Minibinder variants against a Flavobacterium response regulator

A tyrosine stood out at the binding site of this Flavobacterium response regulator: its backbone paired with the third strand of an 88-residue minibinder, while binder side chains rested against it. All structures and binding outcomes here were computed, not measured.

Target sequence, possibly a single domain: MNELRPIVLIDDDVDDIDMLIEAYKALPYKNELLTFHDSSEAYHYLTKNTVVPCLIISDMLMPKLTGLELYEKLRAFPGFKEYYIPFVFFSGAPVPPPTMGDNDLIMHYYFEKQCDFGELKKLLDTIIRQHSTVLEQ

Starting binder: MSEEERVLLRIQELSKRYLRERGENYDVEVYLSEYGSVVIVVYLPLSVSLKRLEEIGFAFLEIAKEHGYDAEDPEKPVYVQLVQRFIR

Co-folded model of the target and the binder:
């Protein structure tokens, strides 16, 4: 069965993304991990490709588009929100509310970033198990 | 304090009470954004299941609605932020 949809990871900090890649490799999931350190590139990829991720994990504070701005921009793209892709945020700071008035954003799920590798691995495992369709069996 | 501030404190108090009645002593913050929305922030351990997170979120939305802030009201909207972290 070739139904494994990719997991998308967006974070402009190279050290954070590298640690998350290594944490993901230590977990048993077989989904391709697509990584972006530029939120605008992530937007273009996600709107120009036919690939539908099973989960998008985004840092909140990024240049160009914040994680929330990226989320709102993706949901405004024709047909995108109908995929119902889970979107989860990493945050190390208070998260501002949406500015665009999208009422579909009434509950937001955030995870506090961790610097310890073992904690990061456990956090990532928790996110995937809670918020993705990656374990469709 | 203003009437708005009194309402926010009431929402916060009732949200904390909802949690305490279920044996959950999580930190809750309620504030009014620069855009006029009420934001209810709750900090939770990673052990809280998605089902329980959703129950908490909907309970907080109902408390806010009883006090004039409705997710579907563009003039007085409400948002819930569920922030999971490690317990120390």
């Amino acid at each position: 069965m070739n139904e494994l949809r990719p997991i998308v990871l967006i974070d402009d900090d190279v050290d954070d993304i590298d640690m998350l890649i290594e944490a993901y490799k230590a977990l048993p999931y077989k989904n391709e991990l697509l990584t972006f350190h530029d939120s605008s590139e992530a937007y273009h990829y996600l709107t120009k490709n036919t690939v539908v991720p099973c989960l998008i994990i985004s840092d909140m504070l990024m240049p160009k588009l914040t994680g929330l701005e990226l989320y709102e921009k993706l949901r405004a793209f024709p047909g995108f929100k109908e995929y119902y892709i889970p979107f989860v945020f990493f945050s190390g700071a208070p998260v501002p509310p949406p500015t665009m008035g999208d009422n579909d954003l009434i509950m937001h799920y955030y995870f506090e970033k961790q610097c310890d590798f073992g904690e990061l691995k456990k956090l990532l495992d928790t996110i995937i198990r809670q918020h993705s369709t990656v374990l469709e069996q | 304090m203003s009437e708005e501030e009194r309402v926010l404190l009431r929402i916060q108090e009732l949200s904390k009470r909802y949690l305490r009645e279920r044996g959950e002593n999580y930190d809750v913050e309620v504030y009014l954004s620069e855009y006029g929305s009420v934001v209810i922030v709750v900090y939770l351990p990673l052990s809280v299941s998605l089902k329980r997170l959703e129950e908490i979120g909907f309970a907080f939305l109902e408390i806010a609605k009883e006090h004039g802030y409705d997710a579907e009201d563009p003039e007085k909207p409400v948002y819930v932020q569920l922030v999971q972290r490690f317990i120390r």

That tyrosine was target Y110. Binder V80, L82 and Q84 made backbone hydrogen bonds along target I106 to E112, and binder helix 2 covered target I106, M107 and Y109. Every swap was in the binder, and the starting design served as the first running best.

1. Y35R + V83F. Y35, in a loop, had touched target T99, and V83, on strand 3, target Y110. Computed binding went up, and the variant became the running best. R35 stayed on T99, while F83 reached beyond Y110 to target S91, A93 and P94. Binder Y31 also gained a hydrogen bond to the target V95 backbone. A ring probably suited this surface better than a short branched side chain, though neither swap was tested alone.

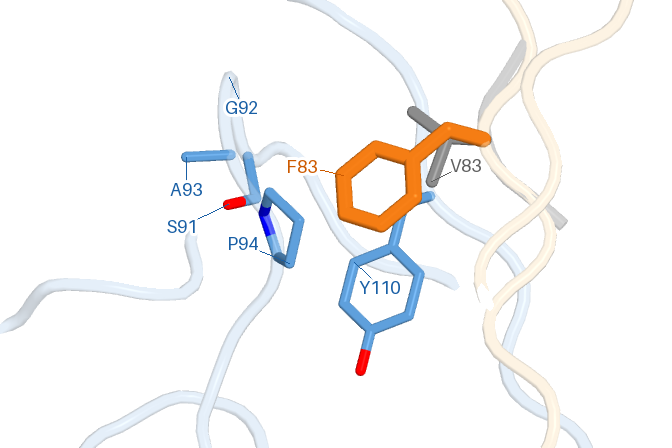
V83F near target S91, A93, P94 and Y110, with the old side chain gray, the new one orange and target residues blue. Here and below, any dashes link polar atoms that lie close in one sampled model; the discussion ignores those that don't recur across predictions.

2. L50K + G57A. On helix 2, L50 had leaned on target Y109 and G57 had grazed target M107. Computed binding held about level, so the running best stood. K50 touched target H131 and hydrogen-bonded to the target Q130 backbone, and the A57 methyl met M107. These gains may have offset the lost Y109 contact.

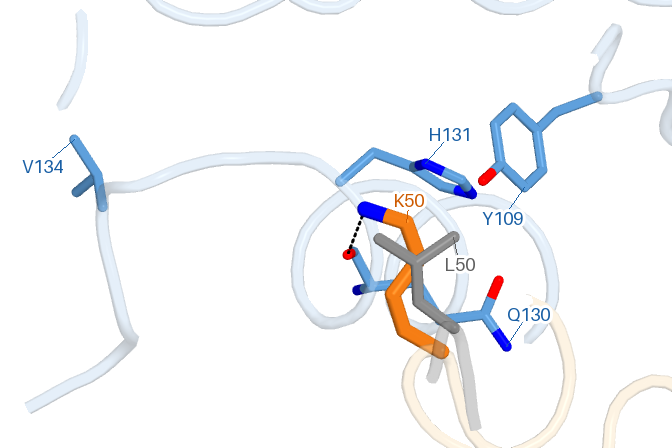
L50K beside target Y109, Q130 and H131.

3. L46H + L53I + F83M. Loop residue L46 had rested on target F111 and L123, helix residue L53 on target Y109, and F83 on target Y110 and the S91 to P94 stretch. The swaps were predicted to diminish binding greatly and were dropped. No reliable pose emerged, although a polar histidine plausibly suited the hydrophobic F111 and L123 patch poorly.

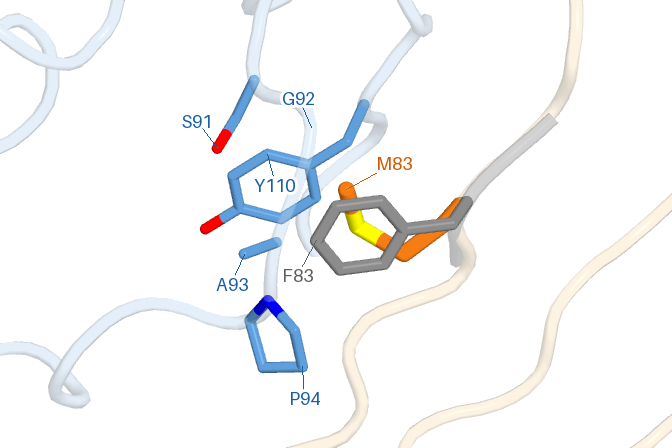
F83M laid onto the earlier design's pose, near target S91, P94 and Y110.

4. F83V + F86P. F83 had spanned target S91, A93, P94 and Y110, and loop residue F86 had lain against target Q114, E119 and K122. Computed binding went down, and both phenylalanines were kept. V83 reached only Y110, P86 lost K122, and binder Y31 lost its bond to target V95. Reduced coverage at either position could have been responsible.

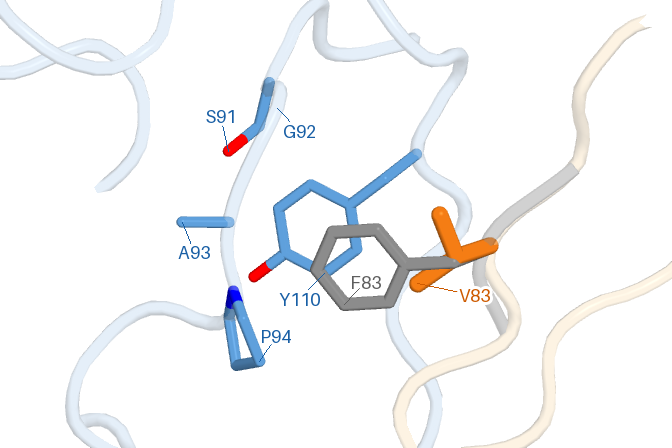
F83V with target S91, A93, P94 and Y110.

5. A71V + F83I + F86K. A71, in a loop, had touched target I106, while F83 had covered the surface around target Y110 and F86 that around target E119. Computed binding went down sharply, leaving the running best in place. The modelled complex was too uncertain to read. Removing both rings was a possible cause, but could not be separated from A71V.

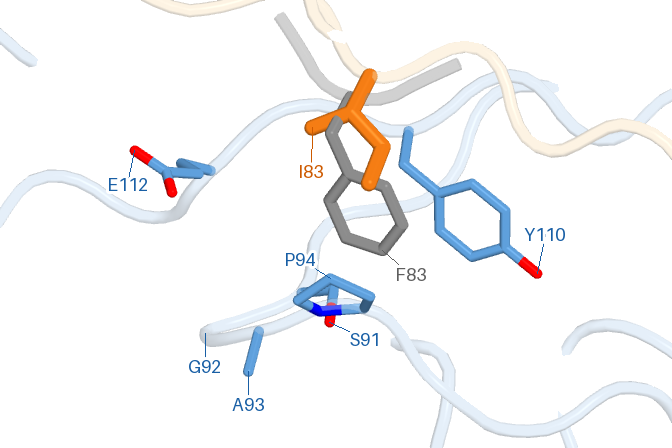
F83I among target S91, P94, Y110 and E112.

6. L46W + L50T + F83I. L46 had contacted target F111 and L123, L50 target Y109, and F83 the surface around target P94 and Y110. This combination was predicted to diminish binding severely and was set aside. It gave no dependable pose. Tryptophan may have crowded its patch, or threonine and isoleucine may have covered too little of theirs.

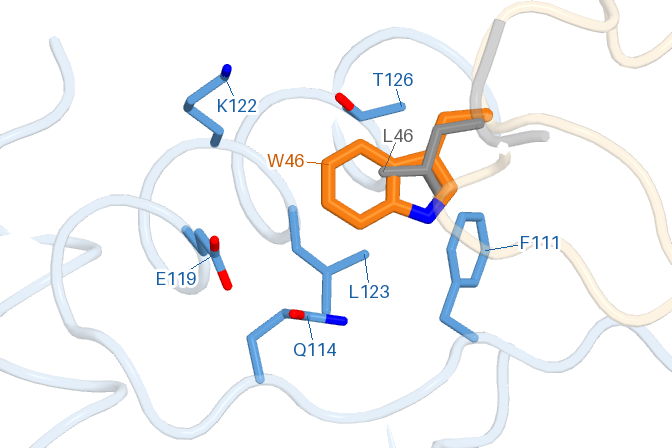
L46W near target F111, K122, L123 and T126.

7. R35V + F83H. R35 had touched target T99, and F83 target S91, A93, P94 and Y110. Computed binding was essentially unchanged, and the running best remained. V35 made no lasting contact and H83 touched only Y110. This suggested that the T99 contact was dispensable, and that a flat ring at 83 could serve even without phenylalanine's wider reach.

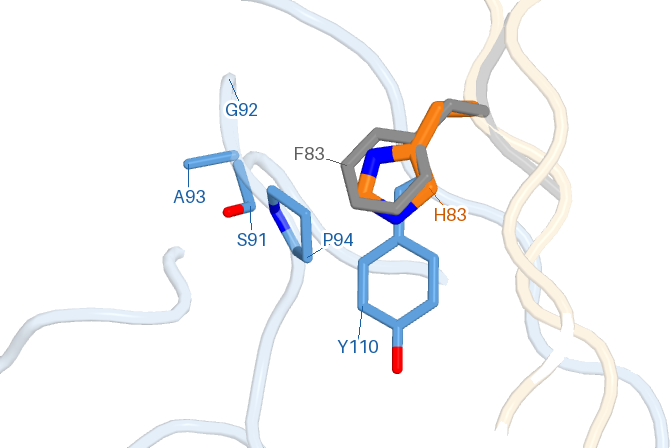
F83H facing target S91, A93, P94 and Y110.

8. L53Q + L61R + L82F. On helix 2, L53 had touched target Y109 and L61 target I106. On strand 3, L82 had lain against target M107 and Y109. The swaps were predicted to boost binding and were carried forward. Q53 kept Y109 and added a hydrogen bond to target Q130, R61 stayed on I106, and F82 retained the leucine's neighbours and backbone pairing. The amide's new bond or the ring's larger surface may have helped, but neither was isolated.

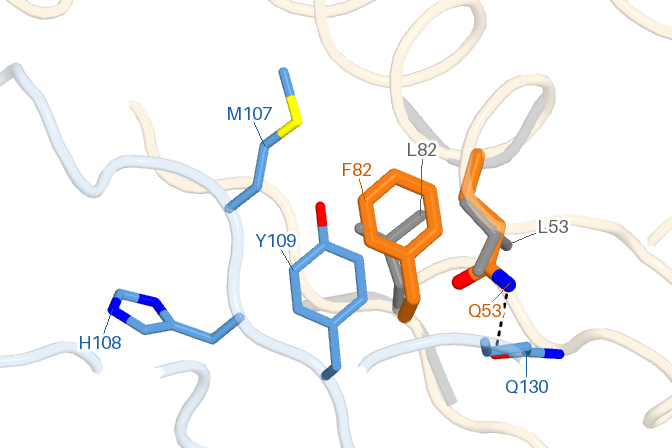
L82F and L53Q with target M107, H108, Y109 and Q130.

9. Y43F + L50D + F82L. Y43, on strand 2, had brushed target P94. L50 had touched target Y109, Q130 and H131, and F82 target M107 and Y109. Computed binding went down steeply, and the variant was discarded. Its placement was unreliable. A short, charged aspartate might have been costly to bury beside Y109, and the other swaps may have added to the loss.

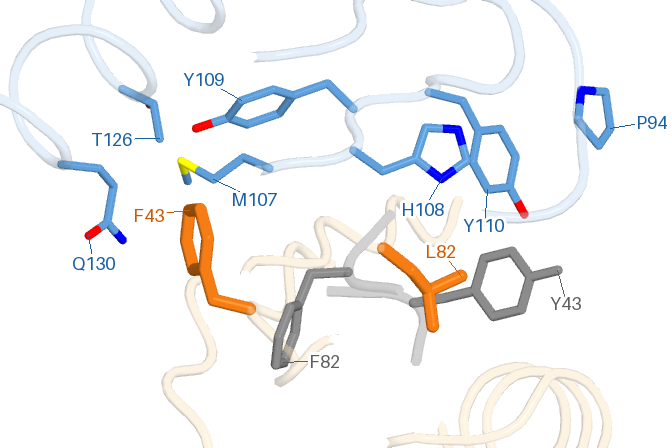
F82L and Y43F near target P94, M107, Y109 and Y110.

10. Q53W + Y79L. Q53 had bridged target Y109 and Q130. Y79, on strand 3, had rested on target P97, P98 and I106 and hydrogen-bonded to the target M100 backbone. The pair was predicted to diminish binding greatly and was not kept. No trustworthy pose resulted. Losing the glutamine amide, or a tyrosine ring well suited to lying against prolines, was a plausible explanation.

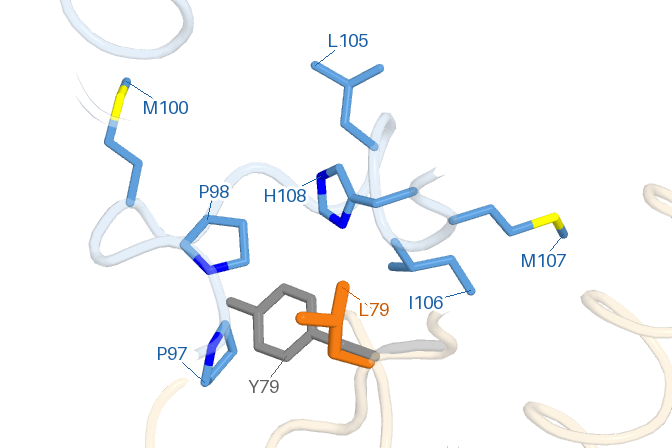
Y79L laid onto the earlier design's pose, beside target P97, P98, M100 and I106.

11. F60L + Y69E + A71V. F60 on helix 2 and Y69 in a loop had made no persistent target contact, whereas A71 had touched target I106. Computed binding went up, giving a new running best. None of the new side chains steadily touched the target. Elsewhere, binder R35 bonded to the target T99 backbone, binder P77 met target N103, and binder Y79 met target H108. Contacts at the swapped positions did not explain the gain, which may have been indirect.

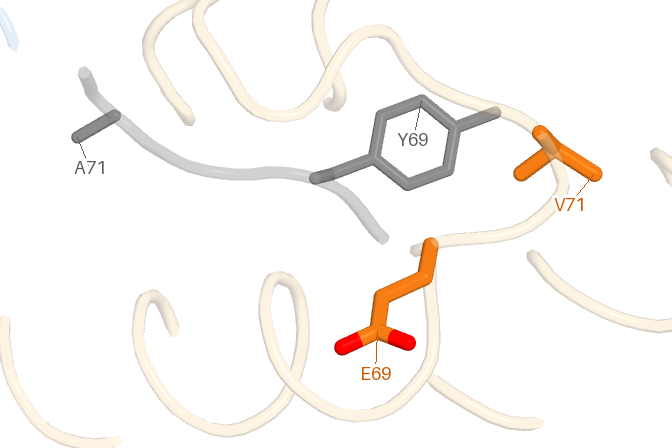
A71V and Y69E, with the old binder laid onto the new pose and no target residue close enough to draw.

12. Q53G + P77I + Q84F. Q53 had engaged target Y109 and Q130, and loop residue P77 target N103. Besides its strand pairing, Q84 had touched target F111 and hydrogen-bonded to Q130. Computed binding went far down, so the running best stayed. F84 kept the pairing and lay on Y109 and F111, but G53 only skimmed Y109 and I77 only skimmed target D102. The glutamines' lost bonds to Q130 probably mattered, and glycine may have loosened the helix.

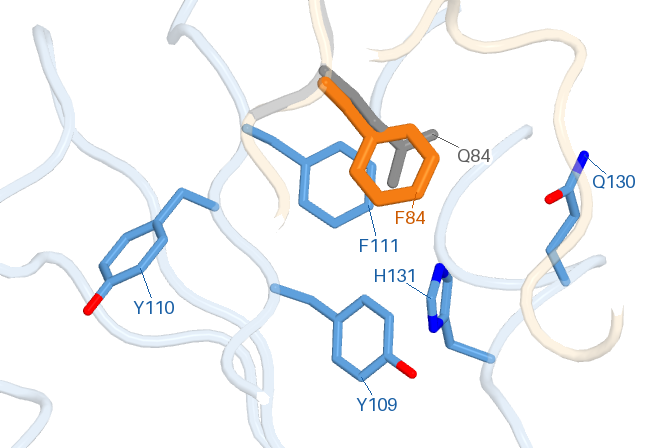
Q84F beside target Y109, Y110, F111 and Q130.

13. Q53E + F58M + F83H. Q53 had contacted target Y109 and Q130, helix residue F58 target M107, and F83 target G92 to P94, Y110 and E112. Predicted to diminish binding strongly, the variant was dropped. E53 kept Y109 but lost the Q130 bond, M58 merely grazed target L105, and H83 held only A93 and Y110. A new salt bridge from binder R61 to target D104 did not compensate. Since histidine had been tolerated in variant 7, the helix swaps seemed the likelier cause.

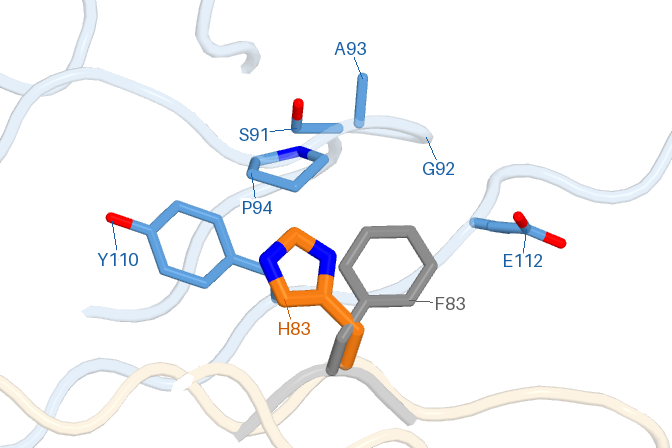
F83H near target A93, P94, Y110 and E112.

14. L50I + Q53R + G57N. Along helix 2, L50 had touched target Y109 and H131, Q53 target Y109 and Q130, and G57, faintly, target M107. Computed binding went down by a wide margin, and none was retained. I50 lay on Q130 and H131, R53 hydrogen-bonded to target H108, Y110 and Q130, and N57 met target I106. However, binder F58 left M107 and binder V80 lost its backbone pairing with I106. Larger side chains may have pried the interface apart despite the added bonds.

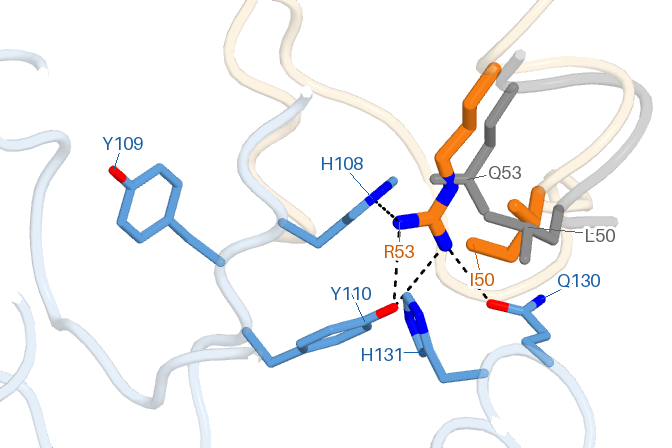
Q53R and L50I with target H108, Y109, Y110, Q130 and H131.

15. S49K + K51E. Neither loop residue S49 nor helix residue K51 had held a target contact. Computed binding hardly moved, and the swaps were not adopted. Binder L50 gained target Q130 and binder P77 lost target N103, but K49 and E51 stayed clear of the target, which probably explained why their charges mattered little.

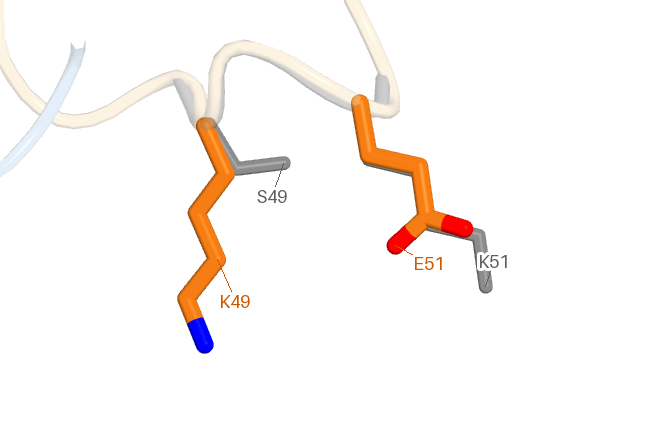
S49K and K51E, with no target residue near enough to draw.

16. L46Y + F83Q. L46 had nestled against target F111, L123 and T126, with a backbone hydrogen bond to target Q130. F83 had covered target G92 to P94, Y110 and E112. The swaps were predicted to diminish binding heavily, so the running best was unchanged. The pose could not be trusted. A bulkier residue at 46, a polar chain replacing the ring at 83, or both may have been to blame.

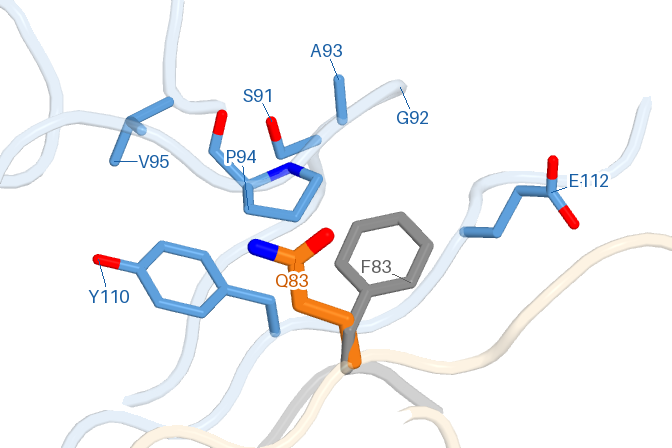
F83Q laid onto the earlier design's pose, near target G92, P94, Y110 and E112.

17. A64V + E72R. A64 on helix 2 and E72 in a loop had both lacked a stable target contact. Computed binding went up, and the variant became the running best. V64 and R72 also stayed off the target. Binder R61 traded target I106 for a salt bridge with target D104, binder F58 gained target L105, and binder L50 gained target Q130, while the hydrogen bond to target T99 and the contact with target N103 disappeared. The swaps may have shifted helix 2, but the contacts gave no direct explanation.

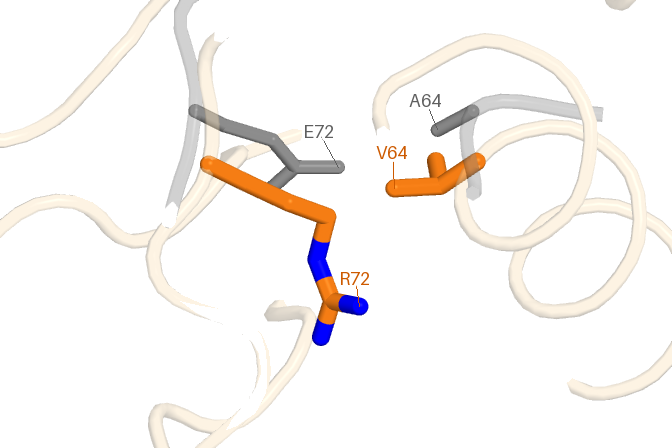
A64V and E72R, with no target residue within drawing range.

Variant 17 was the best overall, with computed binding far above that of the start. It carried Y35R + L53Q + F60L + L61R + A64V + Y69E + A71V + E72R + L82F + V83F.

Final binder: MSEEERVLLRIQELSKRYLRERGENYDVEVYLSERGSVVIVVYLPLSVSLKRQEEIGFALREIVKEHGEDVRDPEKPVYVQFFQRFIR

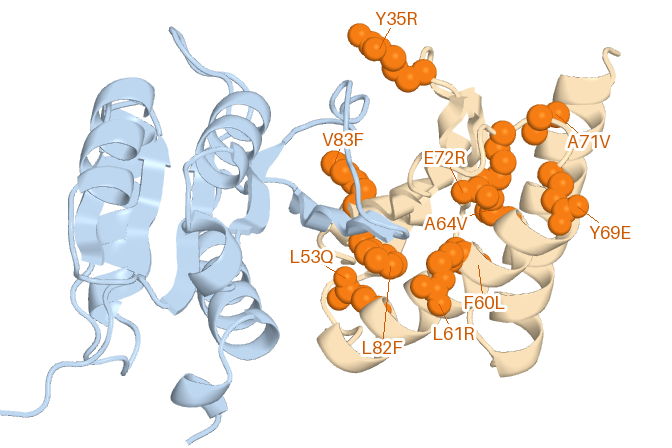
The whole final complex, with the target pale blue, the binder pale orange and side chains that differ from the start as orange spheres.

The predictions favored a binder built around strand pairing, with V78, V80, F82 and Q84 bonded along the backbone of target D104 to E112. Aromatic side chains flanked that seam: Y79 on target P97, I106 and H108, F82 on target M107 and Y109, F83 between target P94 and Y110, and F86 on target Q114, E119 and K122. They also favored leucine at binder 46 for target F111 and L123, leucine at 50 for target Y109, and glutamines at 53 and 84 to hydrogen-bond with target Q130. At the margins, basic residues met acidic ones, binder R61 and K65 pairing with target D104 and binder R88 with target E119.

Because swaps always came in groups, each preference remained an inference. On that footing, the predictions argued against ring-bearing residues at binder 46, aspartate at 50, replacing glutamine at 53, giving up the rings at 79, 83 or 86, and adding bulk to helix 2 where it could disturb the strand pairing.